# Fitting a minibinder to the strands of a DUF2796 protein

A binder that lies across exposed β-strands faces a chemical trade-off. Covering nonpolar groups releases ordered water, but covering charged groups strips away water that they need, unless the binder supplies a partner. Our target, a DUF2796 domain-containing protein from Hyphomicrobiales, poses both problems at once: its strands mix alanine, valine and isoleucine with acidic and basic residues.

Target sequence: MHMRMLAIFVLAAGVLAGTGSAEAQRREMGAHEHGRGTLDIAIEGIRVAIELEVPAADIVGFEHKARTRQQKAAVDKAKEQLAQPLALFRLPERAGCRVSEAKVDMEHGHPKPDKGAAAKDKADAEDRHSEVRAHYSLECASAAAIDAIEFPYFKAFAGARRLDVTVVTAKGQSKFTVTREKPRLSLAGMM

Starting minibinder, 88 residues: MESKFSSVIFEMLLTKFERTVYQSKDGKPVDAFRHIFDSSFMKGLPDDIKEQLKKLFEKLAKDPSESGFNEFKKAFRNLEKRYKKEQQ

In silico complex, binder last:
Amino acid sequence: MHMRMLAIFVLAAGVLAGTGSAEAQRREMGAHEHGRGTLDIAIEGIRVAIELEVPAADIVGFEHKARTRQQKAAVDKAKEQLAQPLALFRLPERAGCRVSEAKVDMEHGHPKPDKGAAAKDKADAEDRHSEVRAHYSLECASAAAIDAIEFPYFKAFAGARRLDVTVVTAKGQSKFTVTREKPRLSLAGMM
Amino acid sequence: MESKFSSVIFEMLLTKFERTVYQSKDGKPVDAFRHIFDSSFMKGLPDDIKEQLKKLFEKLAKDPSESGFNEFKKAFRNLEKRYKKEQQ
Repeated sequence: MHMRMLAIFVLAAGVLAGTGSAEAQRREMGAHEHGRGTLDIAIEGIRVAIELEVPAADIVGFEHKARTRQQKAAVDKAKEQLAQPLALFRLPERAGCRVSEAKVDMEHGHPKPDKGAAAKDKADAEDRHSEVRAHYSLECASAAAIDAIEFPYFKAFAGARRLDVTVVTAKGQSKFTVTREKPRLSLAGMM
Repeated sequence: MESKFSSVIFEMLLTKFERTVYQSKDGKPVDAFRHIFDSSFMKGLPDDIKEQLKKLFEKLAKDPSESGFNEFKKAFRNLEKRYKKEQQ
């Protein structure tokens, strides 16, 4: 009789008990982590307001001022992609959403007038922690039909691995972790 | 359409303020909050409401203690209630 190797070891993940200490570290270290962005979504009536905040490294692969022709082209392409939120954050077709406003703020490498030339030069080189911000307003014929969101975002930006998503609706607030491996969330019960 | 507050927008704003305060504990609170006031979530708010929110933030930035956060949350909720009442 063929007994399949059904004795699968259930790995008790209890050996990761040390992972609980990350909460205090994340409060201080999670301000800027490459591959990790935030997405805030408010849904009310026919309106959907979306705000993306993400390290520039996730979007263009660097966090300094674009200098080469290739780097400038990467910035221009990223701005064009970010200006099309429905291609990045896919909503159900039944919702009938359209973009009424898209504003992309791409400040990479924030050199500003500083004192101390040597310290300024080092600070400017270290100022590669620039953020990309995008603000979107949508109008939807049936926002209640938004019961799921898919994230082609991760295919568009190879450097992006995770979005921490906050959704607020009239029914409350929910938080989601969306990843390249699981690029969707469900809003069932929130709409 | 711009003048009606809802709990959705105030909840989102409160969440963004709380997250930003934790991220700027040792940092630059004014710059960290500037983009919240320029966000889509602030769009359509009357200028006097925006000014009152700015004052609450400035007060919190001077005292970002746990007590300061609690006072900010209370004042924020009171502002929400007053504005919703005025819109009726």

The starting design meets these strands mainly through its first helix and a loop containing binder Phe41 and Lys43, while His35 reaches over from its second helix. All structures and changes in binding here come from computation, not experiment. Each step makes one replacement in the running best, and it is carried forward only if the design ranks higher.

## 1. Lys25→Tyr

Binder Lys25, in the first helix, sits near the like-charged target Arg27. With tyrosine in its place, the design ranks about the same, so lysine stays. The binder shifts, and Tyr25 finds no lasting contact. Any repulsion removed here probably cost little to begin with.

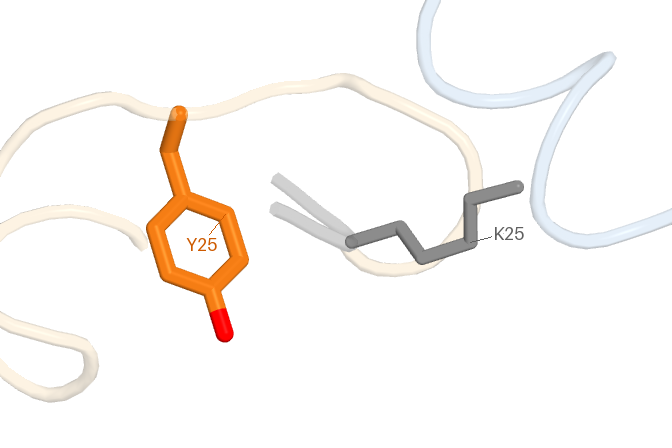
Lys25→Tyr, with the old binder overlaid on the new pose, the old side chain gray and the new one orange; target residues, blue in close-ups, are too distant to be drawn. These views use one predicted model apiece and draw its polar contacts as dashes; the text goes by what most predictions agree on, which may be fewer bonds.

## 2. Gln23→Leu

Gln23, also in the binder's first helix, rests against target Ala31. Replacing it with leucine leaves predicted binding essentially unchanged, and the starting design remains the running best. Leu23 touches the same alanine, which suggests that this contact has little preference between an amide and a hydrocarbon.

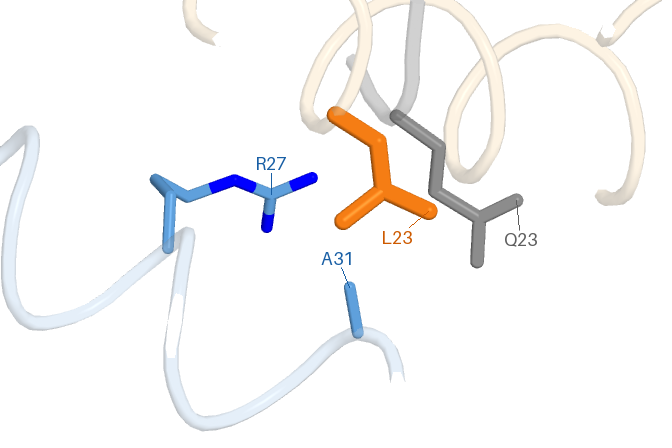
Gln23→Leu, with target Arg27 and Ala31.

## 3. Thr15→Glu

Binder Thr15 hydrogen-bonds from the first helix to target Gln173. Glutamate here is predicted to improve binding and joins the running best.

Glu15 keeps the hydrogen bond, lies against Gln173 and adds a salt bridge to target Lys175. Elsewhere, binder Phe41 gains contact with target Ile50. The likely advantage is that a longer, negatively charged side chain can reach the lysine without giving up its original partner.

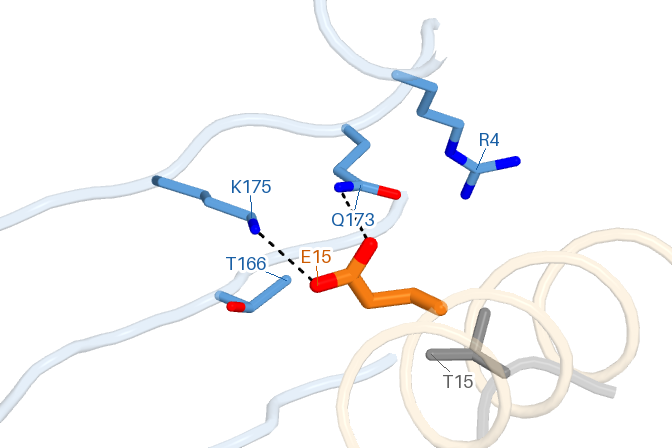
Thr15→Glu, with target Arg4, Thr166, Gln173 and Lys175.

## 4. Lys43→Tyr

In the binder's loop, Lys43 forms a salt bridge with target Glu101. The tyrosine variant is expected to be a weaker binder and is set aside. Its ring leans on target Arg47 instead, and binder Glu15 loses its packing against target Gln173. The new ring contact apparently does not repay the lost charge pair.

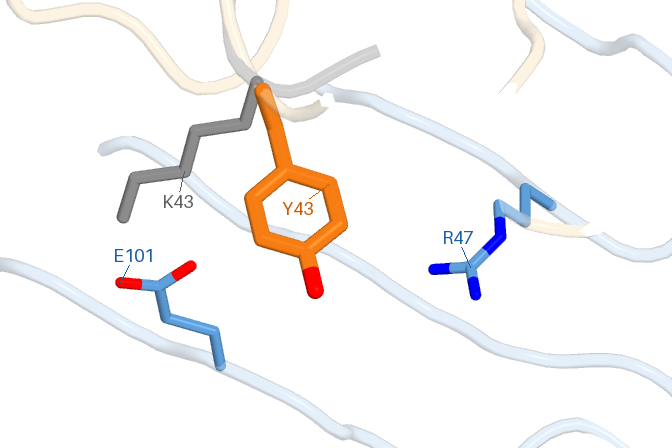
Lys43→Tyr, with target Arg47 and Glu101.

## 5. Ser40→Val

Binder Ser40, in the same loop, only grazes target Ala49, Ile50, His135, Tyr136 and Ser137. With valine there, the design ranks higher and becomes the running best.

Val40 settles against target Ala49, plausibly because a small branched hydrocarbon suits that methyl group better than a hydroxyl does. Other contacts change too: binder Met12 gains target Ala42, while binder Lys4, Phe5 and Phe41 lose target Glu44, Arg47 and Ile50, respectively.

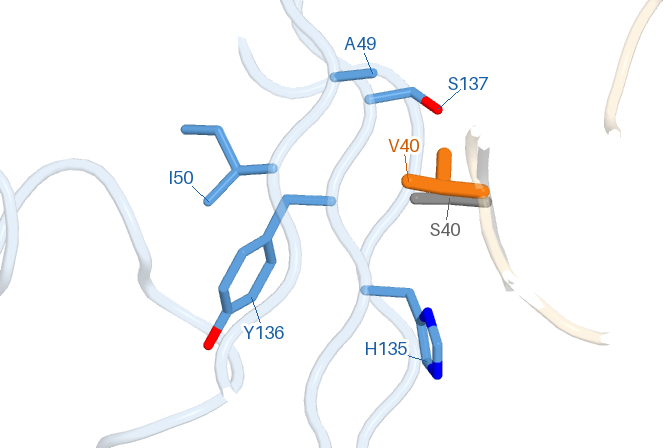
Ser40→Val, with target Ala49, Ile50, His135, Tyr136 and Ser137.

## 6. Gly44→Phe

Binder Gly44 is a loop residue with no persistent target contact. Phenylalanine is predicted to impair binding severely, so glycine is retained. The ring meets target Ala42, Glu44, Arg47 and Ala49, but the binder now sits in a different orientation. The original arrangement may lack room for a ring, or may need glycine's backbone freedom.

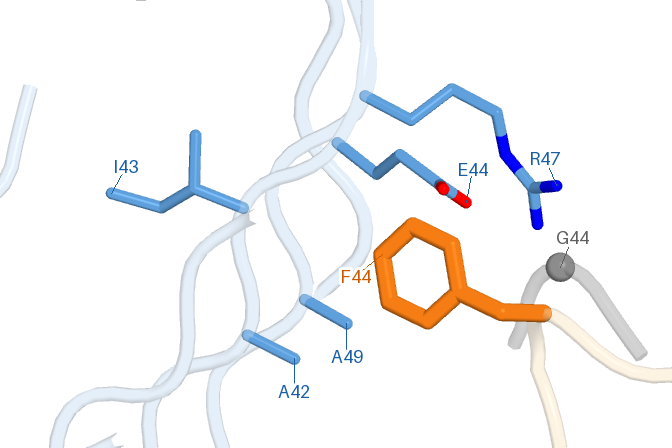
Gly44→Phe, with the old binder overlaid on the new pose beside target Ala42, Glu44, Arg47 and Ala49.

## 7. Lys43→Arg

Binder Lys43, still paired with target Glu101, now becomes arginine. The rank hardly moves, and the running best keeps lysine.

Arg43 preserves the salt bridge but approaches the like-charged target Lys103. The binder shifts, and its Val40 gains packing and a backbone hydrogen bond with target His135. Together with step 4, this suggests that positive charge matters more here than the exact side chain.

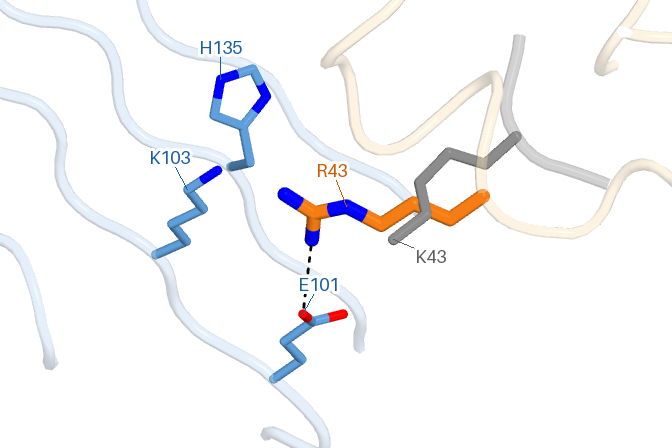
Lys43→Arg, with target Glu101, Lys103 and His135.

## 8. Asp26→Glu

Asp26, in the binder's first helix, has no regular partner on the target. Lengthening it to glutamate gives a design that ranks lower and is dropped. Glu26 has no such partner either, so the contacts do not explain the result.

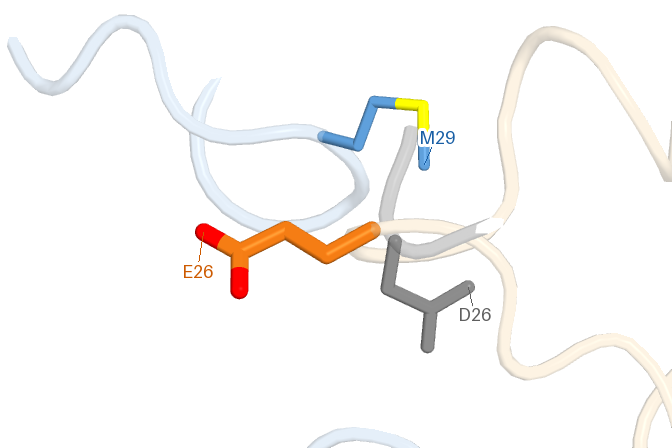
Asp26→Glu, with target Met29.

## 9. Lys25→Pro

In the running best, binder Lys25 just brushes target Glu28. Proline is predicted to impair binding and is not kept. Pro25 makes no lasting contact, and the binder shifts. Since tyrosine was tolerated without a contact, the likely cause is the backbone: proline lacks the amide hydrogen used in helical hydrogen bonds.

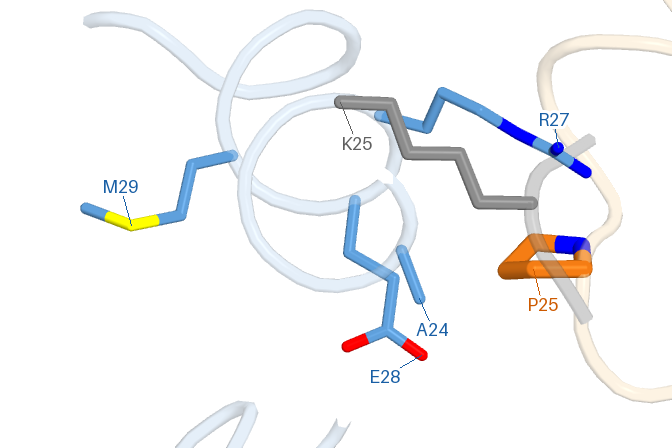
Lys25→Pro, with target Ala24, Arg27, Glu28 and Met29.

## 10. His35→Tyr

From the second helix, binder His35 lies against target Arg133 and hydrogen-bonds to it. The tyrosine variant ranks far lower, so histidine stays.

Tyr35 touches target His108, and its hydrogen bond with Arg133 now involves the backbone. As the binder moves, its Val40 gains target His135 and its Met12 loses target Ala42. The larger ring probably cannot reproduce histidine's fit against the arginine.

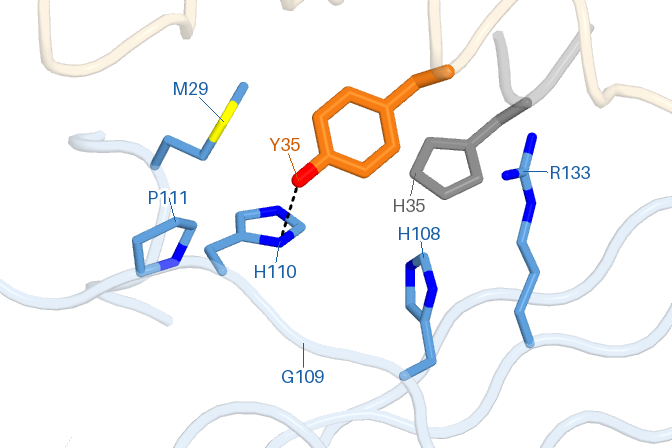
His35→Tyr, with target residues including His108, His110 and Arg133.

## 11. Arg19→Tyr

Binder Arg19 extends from the first helix into a salt bridge with target Asp40. With tyrosine, the design is expected to be a much weaker binder and is discarded. Tyr19 holds no steady contact, and the binder shifts. The charge pair likely helps position this helix, a job the neutral ring cannot do.

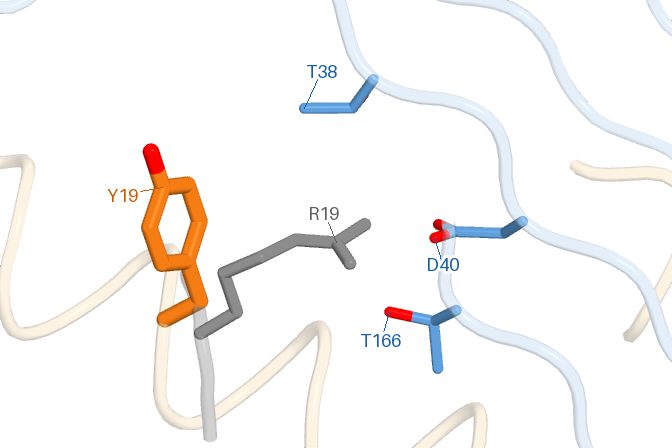
Arg19→Tyr, with target Thr38, Asp40 and Thr166.

## 12. Lys28→Gln

Binder Lys28 lies in a loop, without a stable target contact. Glutamine is predicted to improve binding and is carried forward alongside Glu15 and Val40.

Gln28 only skims target Arg128. Binder Lys4 and Phe5 regain target Glu44 and Arg47, binder Met12 loses target Ala42, and binder Arg19 nears the like-charged target Lys175. Removing a positive charge near Arg128 may help, although so light a contact cannot settle the reason.

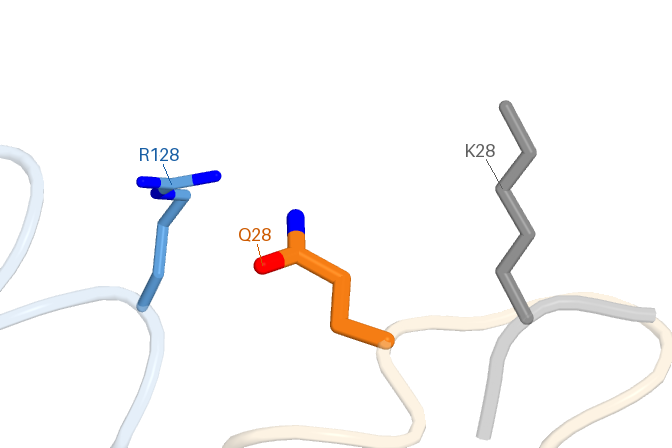
Lys28→Gln, with the old binder overlaid on the new pose near target Arg128.

## 13. Phe41→His

The binder's loop residue Phe41 covers target Asp40, Ala42, Ala49 and Glu51. Histidine ranks far lower, leaving the running best unchanged.

His41 still touches Asp40 and Ala49 and hydrogen-bonds to the latter's backbone, but loses Ala42 and Glu51. The binder shifts, its Lys4 and Phe5 losing contacts while its Ser6, Val8 and Met12 gain others. A smaller, polar ring seems a poor cover for the paired alanines.

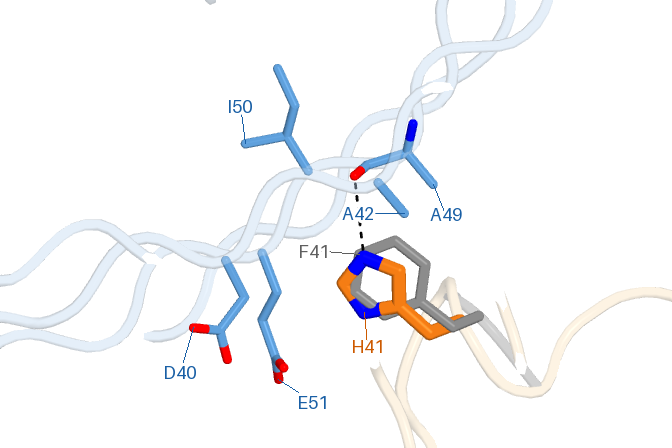
Phe41→His, with target Asp40, Ala42, Ala49, Ile50 and Glu51.

## 14. Asp31→Tyr

Asp31, in the binder's second helix, makes only glancing contact with target His129. Tyrosine is predicted to impair binding greatly and is not adopted.

Tyr31 finds no lasting partner. In the shifted complex, binder Val40 loses a backbone hydrogen bond with target His135, and binder Arg19 moves away from target Lys175. Aspartate's charge may suit nearby target Arg128, but its direct contacts do not explain so large a loss.

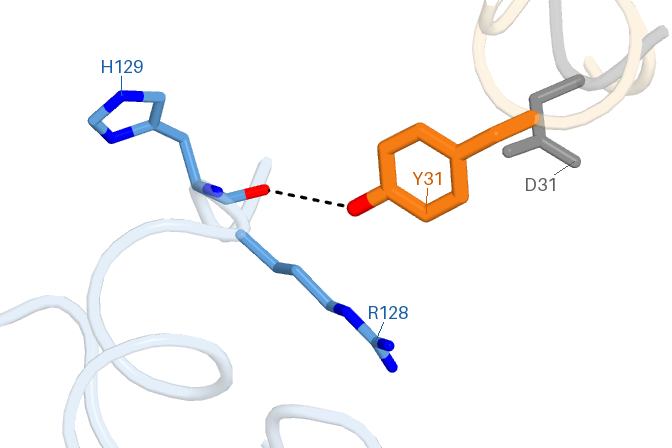
Asp31→Tyr, with target Arg128 and His129.

## 15. Val8→Gly

Binder Val8, early in the first helix, nestles against target Ala42, Val168 and Thr169. A much weaker binder is expected with glycine, so valine remains.

Gly8 scarcely reaches target Val168 and Gln173. The binder shifts and trades contacts, with its Phe5, for example, losing target Arg47 and gaining Ala42. Removing the side chain probably leaves a nonpolar patch uncovered and may also loosen the helix.

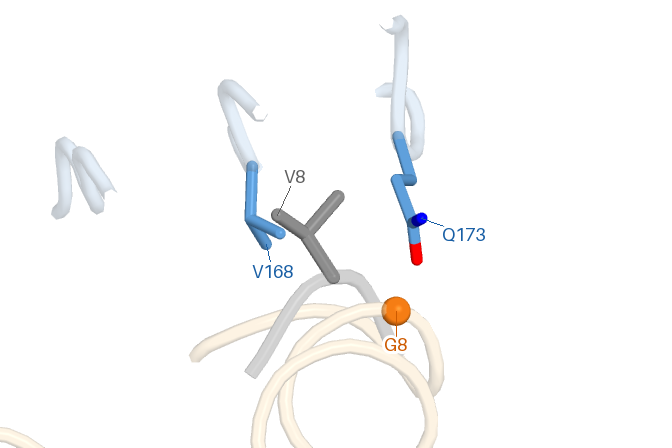
Val8→Gly, with the old binder overlaid on the new pose beside target Val168 and Gln173.

## 16. Met12→Leu

One helical turn along, binder Met12 lies across target Asp40, Ile41 and Val168. The leucine variant ranks far lower and is set aside.

Leu12 keeps Asp40 and Val168 but loses Ile41. The binder shifts, and its Lys4, Val8 and Glu15 lose packing against target Glu44, Ala42 and Gln173, respectively. Both side chains are nonpolar, so methionine's longer, unbranched shape is the likely difference.

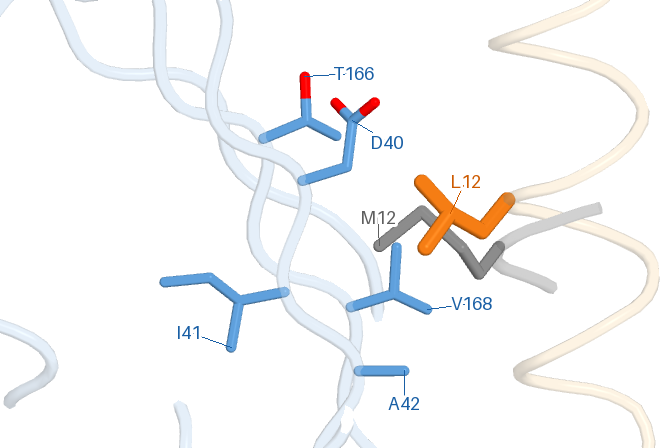
Met12→Leu, with target Asp40, Ile41, Ala42, Thr166 and Val168.

## 17. Gly44→Phe

Binder Gly44, still without a steady contact, is replaced by phenylalanine in a design that now carries Gln28. This is predicted to impair binding sharply, and glycine stays.

The ring again meets target Ala42, Glu44, Arg47 and Ala49. Binder Val8, Lys4 and Phe5 lose Ala42, Glu44 and Arg47, respectively, as Lys4 and Phe5 shift toward target Val168–Ala170. The ring appears to compete with the first helix for the same surface.

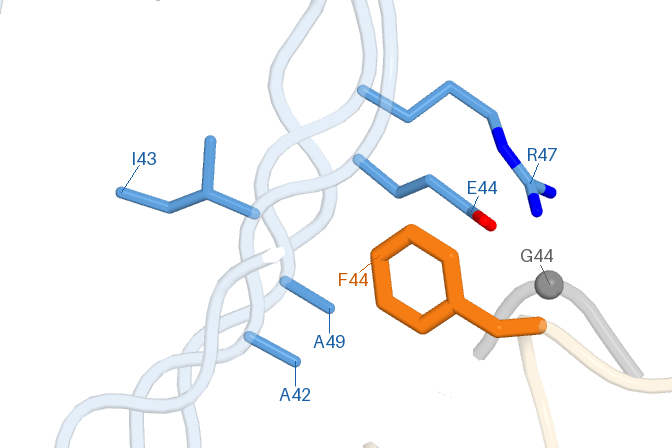
Gly44→Phe, with the old binder overlaid on the new pose beside target Ala42, Glu44, Arg47 and Ala49.

## What this target wants from a binder

The best design overall carries Thr15→Glu, Ser40→Val and Lys28→Gln. It ranks far higher than the start, and its interface is predicted with confidence.

Final sequence: MESKFSSVIFEMLLEKFERTVYQSKDGQPVDAFRHIFDSVFMKGLPDDIKEQLKKLFEKLAKDPSESGFNEFKKAFRNLEKRYKKEQQ

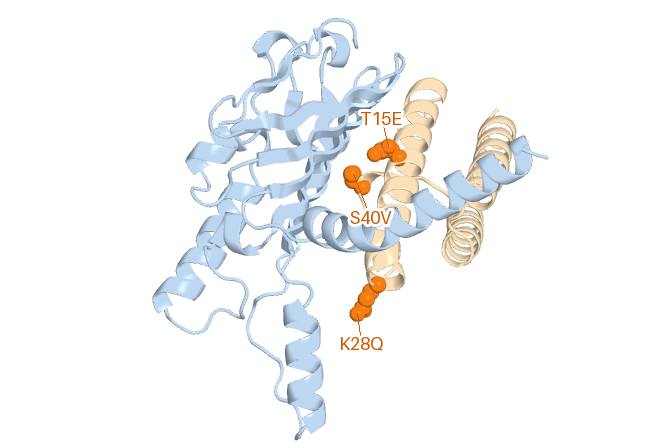
The final complex, with the target pale blue, the binder pale orange and side chains that differ from the start as orange spheres.

The predictions favor a closely fitted nonpolar center. Binder Val8 and the flexible Met12 cover the area around target Val168, Phe41 spans target Ala42 and Ala49, and the compact Val40 meets target Ala49 and His135. Binder Lys4 and Phe5 border this patch at target Glu44 and Arg47.

Around that center, they favor matched polar partners: an acid at binder position 15 for target Gln173 and Lys175, bases at 19 and 43 for target Asp40 and Glu101, and histidine at 35 for target Arg133. Binder Lys16 also pairs with target Asp40 and Glu51, although no step tests it. At binder position 28, neutral glutamine is preferred to lysine.

The predictions argue against breaking the salt bridges at binder positions 19 and 43, stripping Val8 of its side chain, branching Met12 or making Phe41 polar. They also disfavor proline at 25, glutamate at 26, tyrosine at 31 or 35, and phenylalanine at 44, whose new contacts appear to come at the expense of the existing fit.